Scientist: The target is a gamma-glutamylcyclotransferase AIG2-like domain-containing protein from Gammaproteobacteria.

Target sequence: MSELLYAAYGSNLHPYRLCARVPTANLIGISHIDGYGLRFNKRGKDGSAKCSIEVAAEKTCVAVYSINTDDTAVLDLIEGLGRGYHRAIVEVSNVGPCWTYIATPEAVDNTLIPFSWYKRLVMLGCEYHDFPVAYVDAIRAIADVNDPVIDRHTVNLELVGRLEQVMHKGDFIDR

Starting minibinder: MRVEELRSFAFKLLREFVKEEKGKNSDDYYEDFIDYVKENKGGRTKEDIKLLIILAKNIFEDEA

Computed backbone of the complex, before any changes:
Amino acid sequence: MSELLYAAYGSNLHPYRLCARVPTANLIGISHIDGYGLRFNKRGKDGSAKCSIEVAAEKTCVAVYSINTDDTAVLDLIEGLGRGYHRAIVEVSNVGPCWTYIATPEAVDNTLIPFSWYKRLVMLGCEYHDFPVAYVDAIRAIADVNDPVIDRHTVNLELVGRLEQVMHKGDFIDR
Amino acid sequence: MRVEELRSFAFKLLREFVKEEKGKNSDDYYEDFIDYVKENKGGRTKEDIKLLIILAKNIFEDEA
Repeated sequence: MSELLYAAYGSNLHPYRLCARVPTANLIGISHIDGYGLRFNKRGKDGSAKCSIEVAAEKTCVAVYSINTDDTAVLDLIEGLGRGYHRAIVEVSNVGPCWTYIATPEAVDNTLIPFSWYKRLVMLGCEYHDFPVAYVDAIRAIADVNDPVIDRHTVNLELVGRLEQVMHKGDFIDR
Repeated sequence: MRVEELRSFAFKLLREFVKEEKGKNSDDYYEDFIDYVKENKGGRTKEDIKLLIILAKNIFEDEA
């Protein structure tokens, strides 16, 4: 049985979210990547900014998941491989090399702003894993804008509300 | 929960789409997946089909 280690830093942080998309994902633990800073600057298909990480004198907090290699095609697809992201191996402190996804240079656009629902997904993942308060506060301070496509905004806020209800680990047992 | 059920169904369709290698020879995998969803909507109401399409598109809007 082959598995890989995947480091999540964005909307895949929350295990309810990730496991719904990638059924074989299992949380291994939380850590960080030294020398990388979290950014909201990858051009999304919807015209908003999505997460990436860039070399900087910072730390990026991550959740590390083991994933069965049978699910790597689905993971690549949902993470935008070939659509502005490339696969990379990063050194995760106390864990070692992990698979992650980083925006290609041509997909970086520092003028874009994340939609509020996307930023909330990232923050909820950080809060689920008890990332440092200062780390979450820095994300909260990043500007966001409501999604102008009303139906998309509504559906994603319903998802946000669902994640807010499953912030306790026991909530997964009821499923 | 209606939205949860439709989202689960959209992910089910995505996994089927990937497993069956549909769209692997296409220049636009996203458009092929959305077409696949429309072809596999079943007998759902117009409202549910609208939500299903929104949820399926959103799979590709929620990266990293």

Colleague: All the structures and binding effects we discuss are computed predictions, not experimental findings.

Scientist: Take binder leucine 55 to proline. The leucine rests against target Val155. Is it correct that this mutant should outperform the starting design, our baseline?

Colleague: No, it is predicted to do far worse, and no reliable bound arrangement emerges. Proline lacks a backbone amide hydrogen and probably disrupts the binder's third helix.

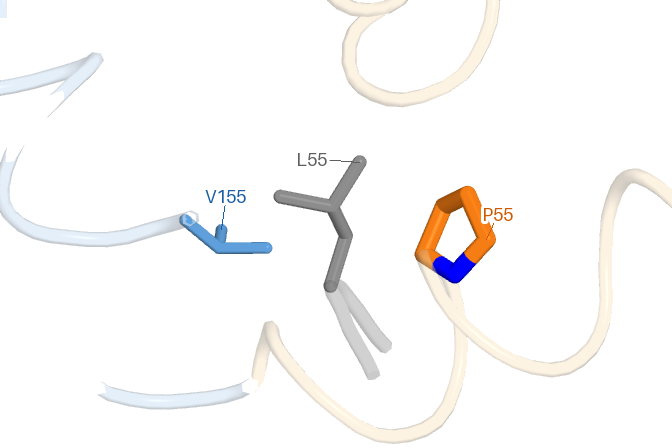
Leucine 55 to proline beside target Val155, with the old side chain gray, the new one orange and target residues blue. The close-ups each come from a single predicted structure, whose polar contacts are dashed; the text follows the consensus of the predictions, so the two can differ.

Scientist: Binder Glu4, in the first helix, only grazes target Tyr16. Tell me if glutamate 4 to alanine compromises binding.

Colleague: No, predicted binding is intact, and the baseline stays. Alanine touches target Arg162, and binder Arg7 gains a salt bridge to target Glu158. The glutamate seems dispensable.

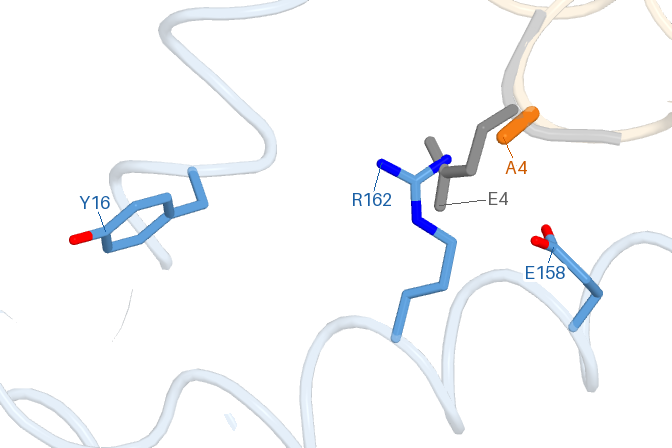
Glutamate 4 to alanine, with target Tyr16, Glu158 and Arg162.

Scientist: Binder Lys50 forms a salt bridge with target Asp151. Might lysine 50 to glutamine bind more poorly?

Colleague: No, binding should be similar, so we keep lysine. Glutamine finds no lasting partner, which suggests the bridge adds little, as is common for charge pairs exposed to water.

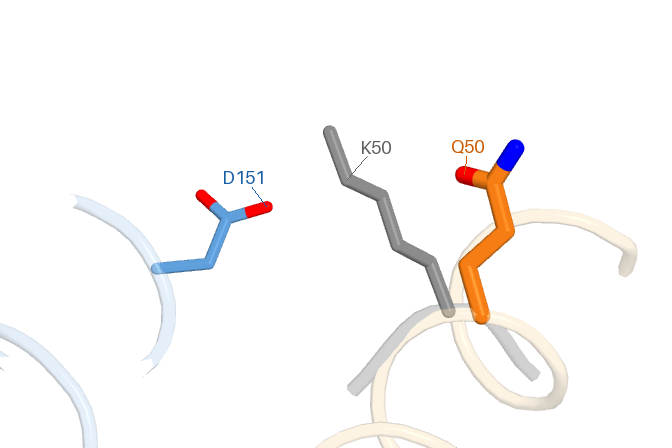
Lysine 50 to glutamine, with target Asp151.

Scientist: One helical turn along, binder Ile54 lies against target Asp151 and Val155. Should isoleucine 54 to aspartate beat the baseline?

Colleague: No, it is predicted to underperform. Aspartate makes no stable contact, the binder shifts, and binder Asn58 loses its hydrogen bond to target Asn156. A negative charge probably suits neither the greasy valine nor the acidic Asp151.

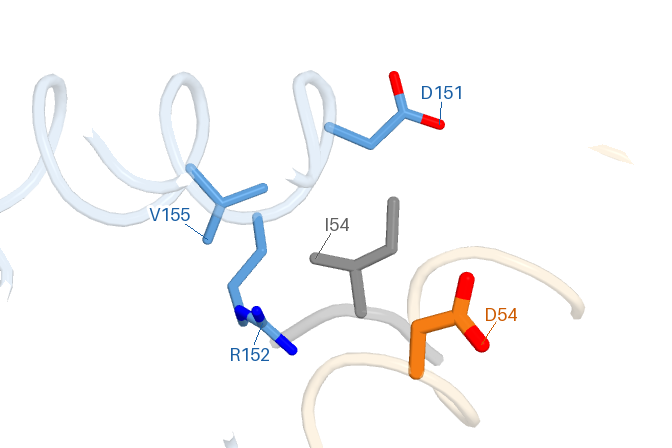
Isoleucine 54 to aspartate, with target Asp151, Arg152 and Val155.

Scientist: Binder Arg7 leans on target Leu159. Does arginine 7 to leucine compromise binding?

Colleague: No, the prediction is about level, and arginine stays. The shorter leucine hardly reaches Leu159, so its hydrophobicity apparently buys nothing.

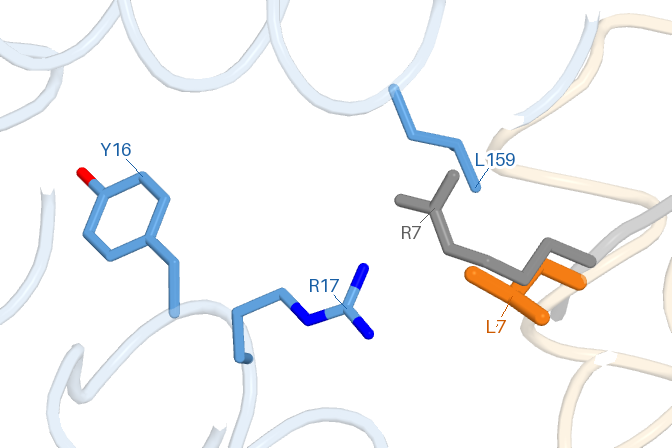
Arginine 7 to leucine, with target Tyr16, Arg17 and Leu159.

Scientist: Now combine tyrosine 30 to phenylalanine, leucine 55 to valine and alanine 64 to leucine. On the target, the tyrosine touches Lys45 and the leucine Val155, while the terminal alanine meets Tyr85 and hydrogen-bonds through its backbone to Ser11 and Glu79. Might this bind more poorly?

Colleague: Yes, poorer binding is expected. Phe30 only brushes Lys45, and Val55 still meets Val155. Leu64 lies among target Tyr9, Glu79, Tyr85 and Tyr101, trading the earlier hydrogen bonds for one to Tyr118. Its bulk may displace the tail, or valine may weaken the helix, but we cannot separate the effects.

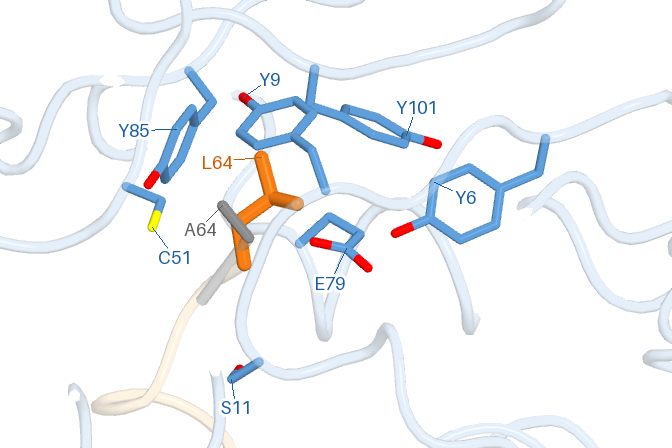
Alanine 64 to leucine, with target residues including Tyr9, Ser11, Glu79, Tyr85 and Tyr101.

Scientist: Binder Glu61 ends the third helix, its backbone hydrogen-bonded to target Lys50. Should glutamate 61 to glycine outperform the baseline?

Colleague: No, it is predicted to do worse. Glycine scarcely contacts Lys50, and neighboring binder Asp62 abandons target Arg17, Arg21 and Trp117 for Lys45 and Arg83. The added flexibility may let the tail slip out of place.

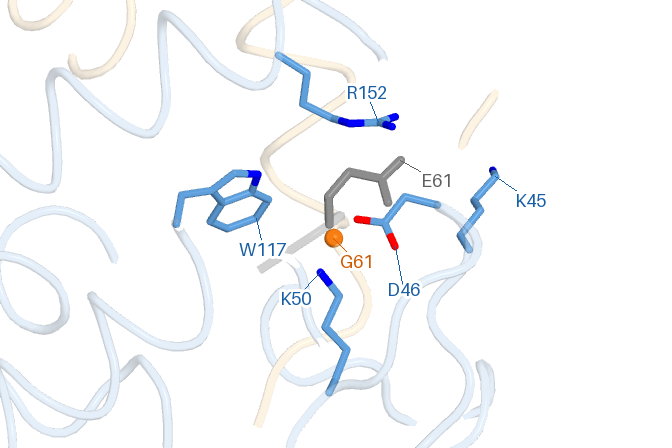
Glutamate 61 to glycine, with target Lys45, Asp46, Lys50, Trp117 and Arg152.

Scientist: Binder Leu51 sits just at the edge of target Val155. Tell me if leucine 51 to isoleucine hurts binding.

Colleague: No, modelled binding is much the same. Isoleucine meets Val155 more fully, but the similar side chain brings no clear advantage, so the baseline stands.

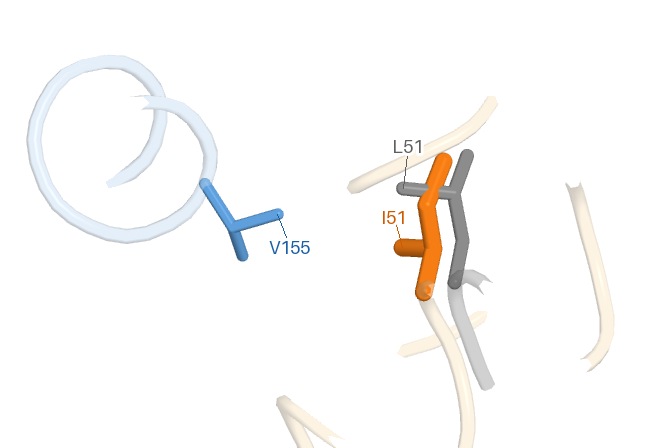
Leucine 51 to isoleucine, with target Val155.

Scientist: Consider phenylalanine 11 to leucine, leucine 55 to histidine and isoleucine 59 to phenylalanine together. Binder Phe11 rests on target Arg21, the Ile59 backbone hydrogen-bonds to that arginine, and Leu55 touches target Val155. Would you expect poorer binding?

Colleague: No, it should be similar, and none is adopted. Leu11 and Phe59 both lie against Arg21, the backbone bond survives, and His55 largely lets go of Val155. Position 55 seems not to demand leucine, though gains and losses could be cancelling.

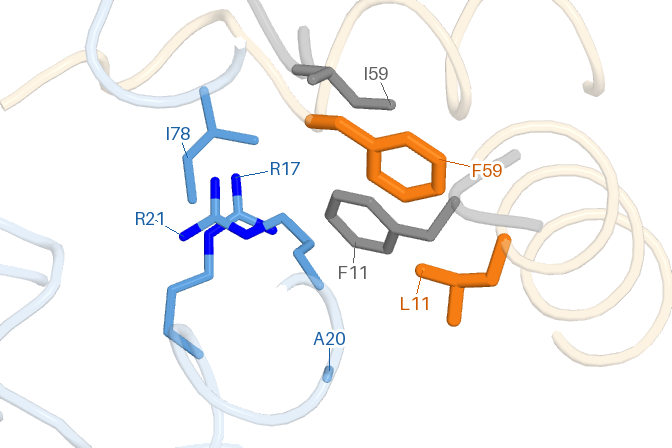
Isoleucine 59 to phenylalanine and phenylalanine 11 to leucine, with target Arg17, Ala20, Arg21 and Ile78.

Scientist: What about glutamate 4 to leucine, asparagine 58 to serine and glutamate 63 to glycine? On the target, Glu4 skims Tyr16, Asn58 hydrogen-bonds to Asn156, and Glu63 touches Tyr85 and forms salt bridges with Lys42 and Arg83. Is this mutant predicted to beat the baseline?

Colleague: No, it is on par, so nothing carries forward. Leu4 contacts target Arg162, Ser58 grazes Arg21, and the Gly63 backbone bonds to Ser11. Those new contacts may offset the lost polar ones.

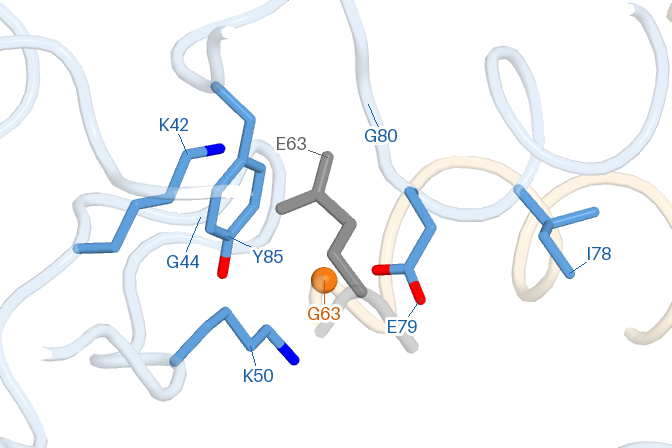
Glutamate 63 to glycine, with target residues including Lys42, Glu79 and Tyr85.

Scientist: Take leucine 14 to isoleucine, leucine 55 to valine and asparagine 58 to arginine. The original residues meet target Leu77, Val155 and Asn156, respectively. Is binding compromised?

Colleague: Yes, severely in the prediction, which yields no trustworthy placement. Isoleucine and valine branch near the backbone and suit helices less well than leucine, while arginine brings bulk and positive charge near target Arg152. Any of these could contribute.

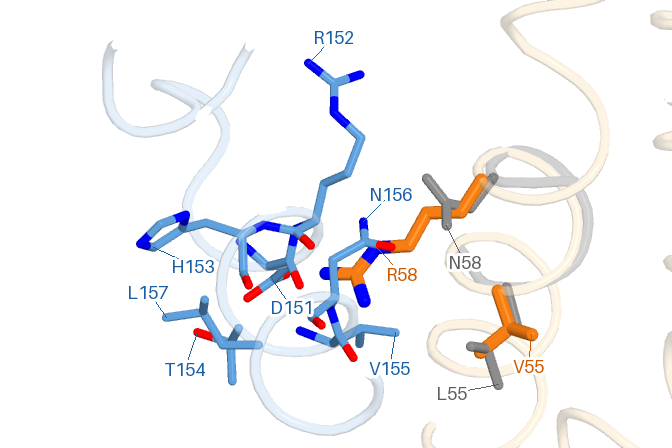
Asparagine 58 to arginine and leucine 55 to valine, overlaid on the baseline's pose, with target Asp151 through Leu157.

Scientist: Might phenylalanine 11 to methionine, on its own, bind more poorly? The binder's ring lies against target Arg21.

Colleague: No, it should bind better, and it becomes the baseline. Methionine keeps the Arg21 contact, and binder Val3 gains one with target Leu159. A nonaromatic chain may fit more easily beside the arginine, though the contacts alone don't explain the gain.

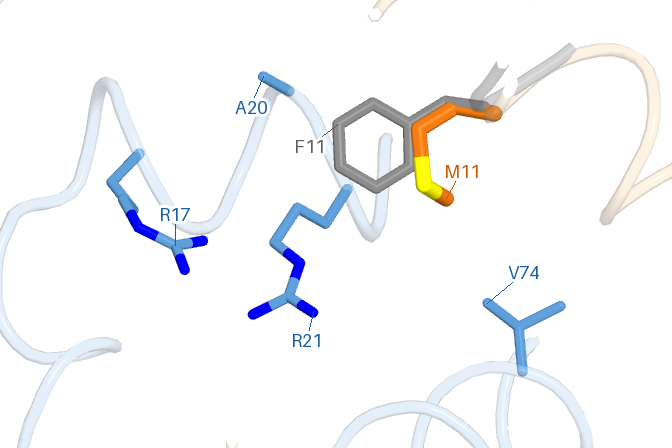
Phenylalanine 11 to methionine, with target Arg17, Ala20, Arg21 and Val74.

Scientist: Binder Val3 now touches target Glu158 and Leu159. Should valine 3 to isoleucine outperform this baseline?

Colleague: No, predicted performance is on par, and valine stays. Isoleucine also reaches target Val155 and Arg162, but contacts at this edge may be too exposed to add much.

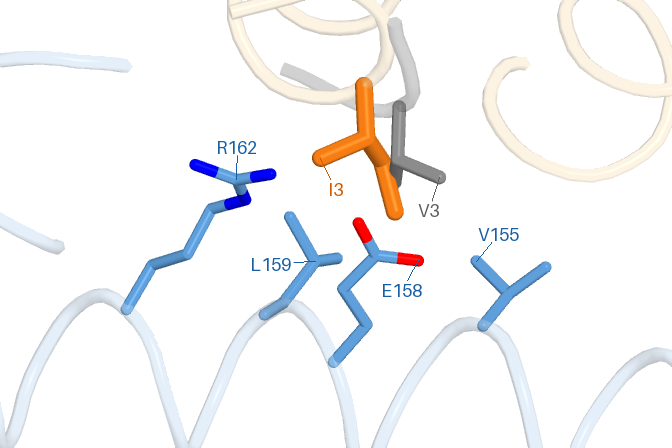
Valine 3 to isoleucine, with target Val155, Glu158, Leu159 and Arg162.

Scientist: Back at the binder residue against target Arg21, tell me if methionine 11 to leucine compromises binding.

Colleague: No, binding is predicted to hold, though we keep methionine. Leucine touches target Ala20 as well as Arg21. The site seems to accept either nonaromatic hydrophobic chain, so the sulfur is probably not essential.

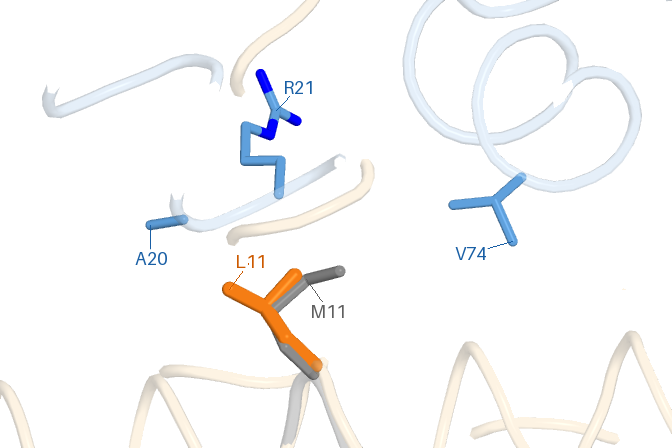
Methionine 11 to leucine, with target Ala20, Arg21 and Val74.

Scientist: Combine glutamate 4 to phenylalanine, tyrosine 30 to arginine and aspartate 62 to serine. In this baseline, Glu4 forms a salt bridge with target Arg162, and Tyr30 touches target Lys45. Asp62 pairs with target Arg17, hydrogen-bonds to Ser11 and Arg21, and rests on Trp117. Might binding be poorer?

Colleague: No, it should be better, and all three substitutions enter the baseline. Phe4 spreads over target Glu158, Leu159 and Arg162. Ser62 hydrogen-bonds to target Ser11, Arg17 and Arg21 and nestles against Trp117 and Tyr118. Arg30 touches target Arg83, despite like charges there and at Lys45, while binder residues 27 to 29 gain polar contacts with target Arg83, Lys45 and Leu77. Broader hydrophobic coverage or a better-fitting tail could explain the gain, but no substitution earns the credit alone.

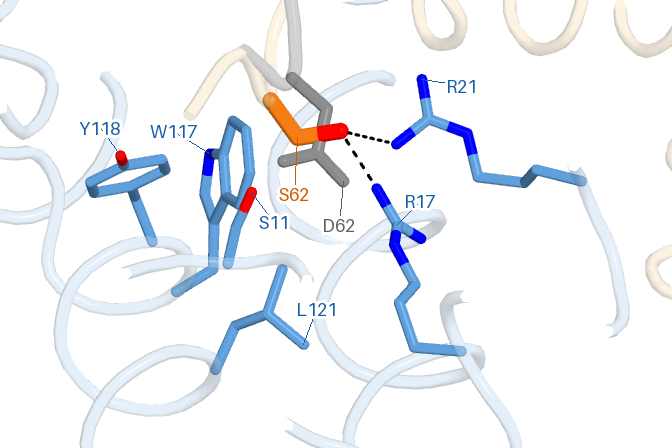
Aspartate 62 to serine, with target Ser11, Arg17, Arg21, Trp117, Tyr118 and Leu121.

Scientist: Binder Glu61 now forms a salt bridge with target Arg152, keeps its backbone bond to Lys50, and sits near the like-charged Asp46. Should glutamate 61 to aspartate outperform the baseline?

Colleague: No, it is predicted to underperform. Aspartate retains the Lys50 bond and touches target Trp117, but loses Arg152 while remaining near Asp46. Together with the glycine mutant, this suggests that glutamate's reach, and perhaps its greater preference for helices, matters here.

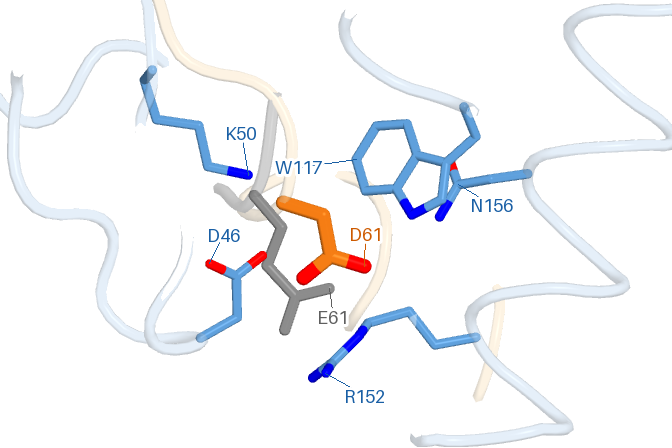
Glutamate 61 to aspartate, with target Asp46, Lys50, Trp117, Arg152 and Asn156.

Scientist: Binder Glu63 pairs with target Lys42, lies against Tyr85 and bonds through its backbone to Tyr118. Does glutamate 63 to glutamine compromise binding?

Colleague: No, predicted binding is intact, and glutamate stays. Glutamine hydrogen-bonds to Lys42, keeps the tyrosine contacts and adds bonds to target Ser11 and Ile78, although binder Glu61 loses its salt bridge. As with glycine here, the charge appears replaceable.

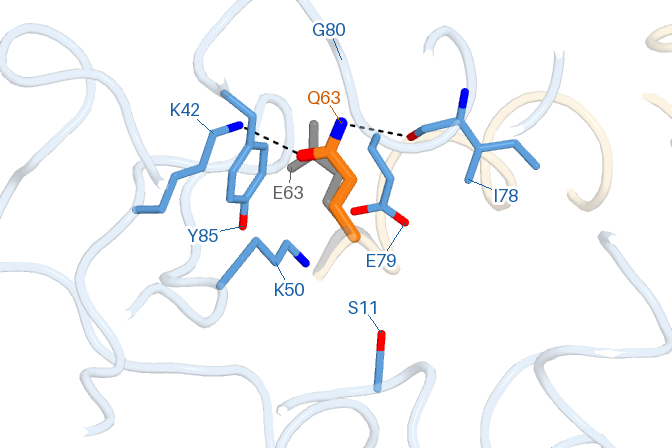
Glutamate 63 to glutamine, with target residues including Ser11, Lys42, Ile78 and Tyr85.

Scientist: Which design comes out best overall?

Colleague: The one carrying Phe4, Met11, Arg30 and Ser62. It is predicted to bind far better than the start, with a confidently modelled interface.

Final sequence: MRVFELRSFAMKLLREFVKEEKGKNSDDYREDFIDYVKENKGGRTKEDIKLLIILAKNIFESEA

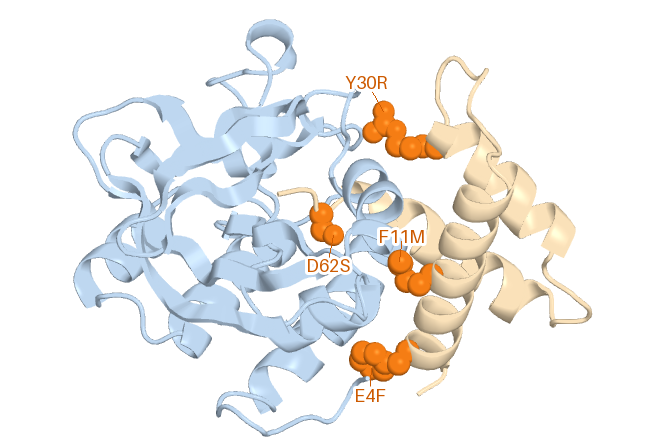
The final complex, with the target pale blue, the binder pale orange and side chains that differ from the start as orange spheres.

Scientist: What does this target want from a binder?

Colleague: The predictions favor hydrophobic contact along the target helix bearing Val155 and Leu159, supplied by binder Val3, Phe4, Ile54 and Leu55. They favor methionine or leucine at binder position 11, against target Arg21. Binder Val18, Tyr29, Ile59 and Phe60 cover the target patch around Leu77 and Ile78, though their individual importance is untested.

At the binder's end, they favor glutamate at 61 and a tail held by hydrogen bonds, with small residues at 62 and 64 lying near target Ser11. The evidence for Ser62 and Ala64, like that for Phe4 and Arg30, comes only from combined substitutions. The charges at binder positions 7, 50 and 63 look optional.

The predictions argue against proline at 55, aspartate at 54, and glycine or aspartate at 61. Valine at 55 also deserves caution, since both combinations containing it are predicted to bind worse.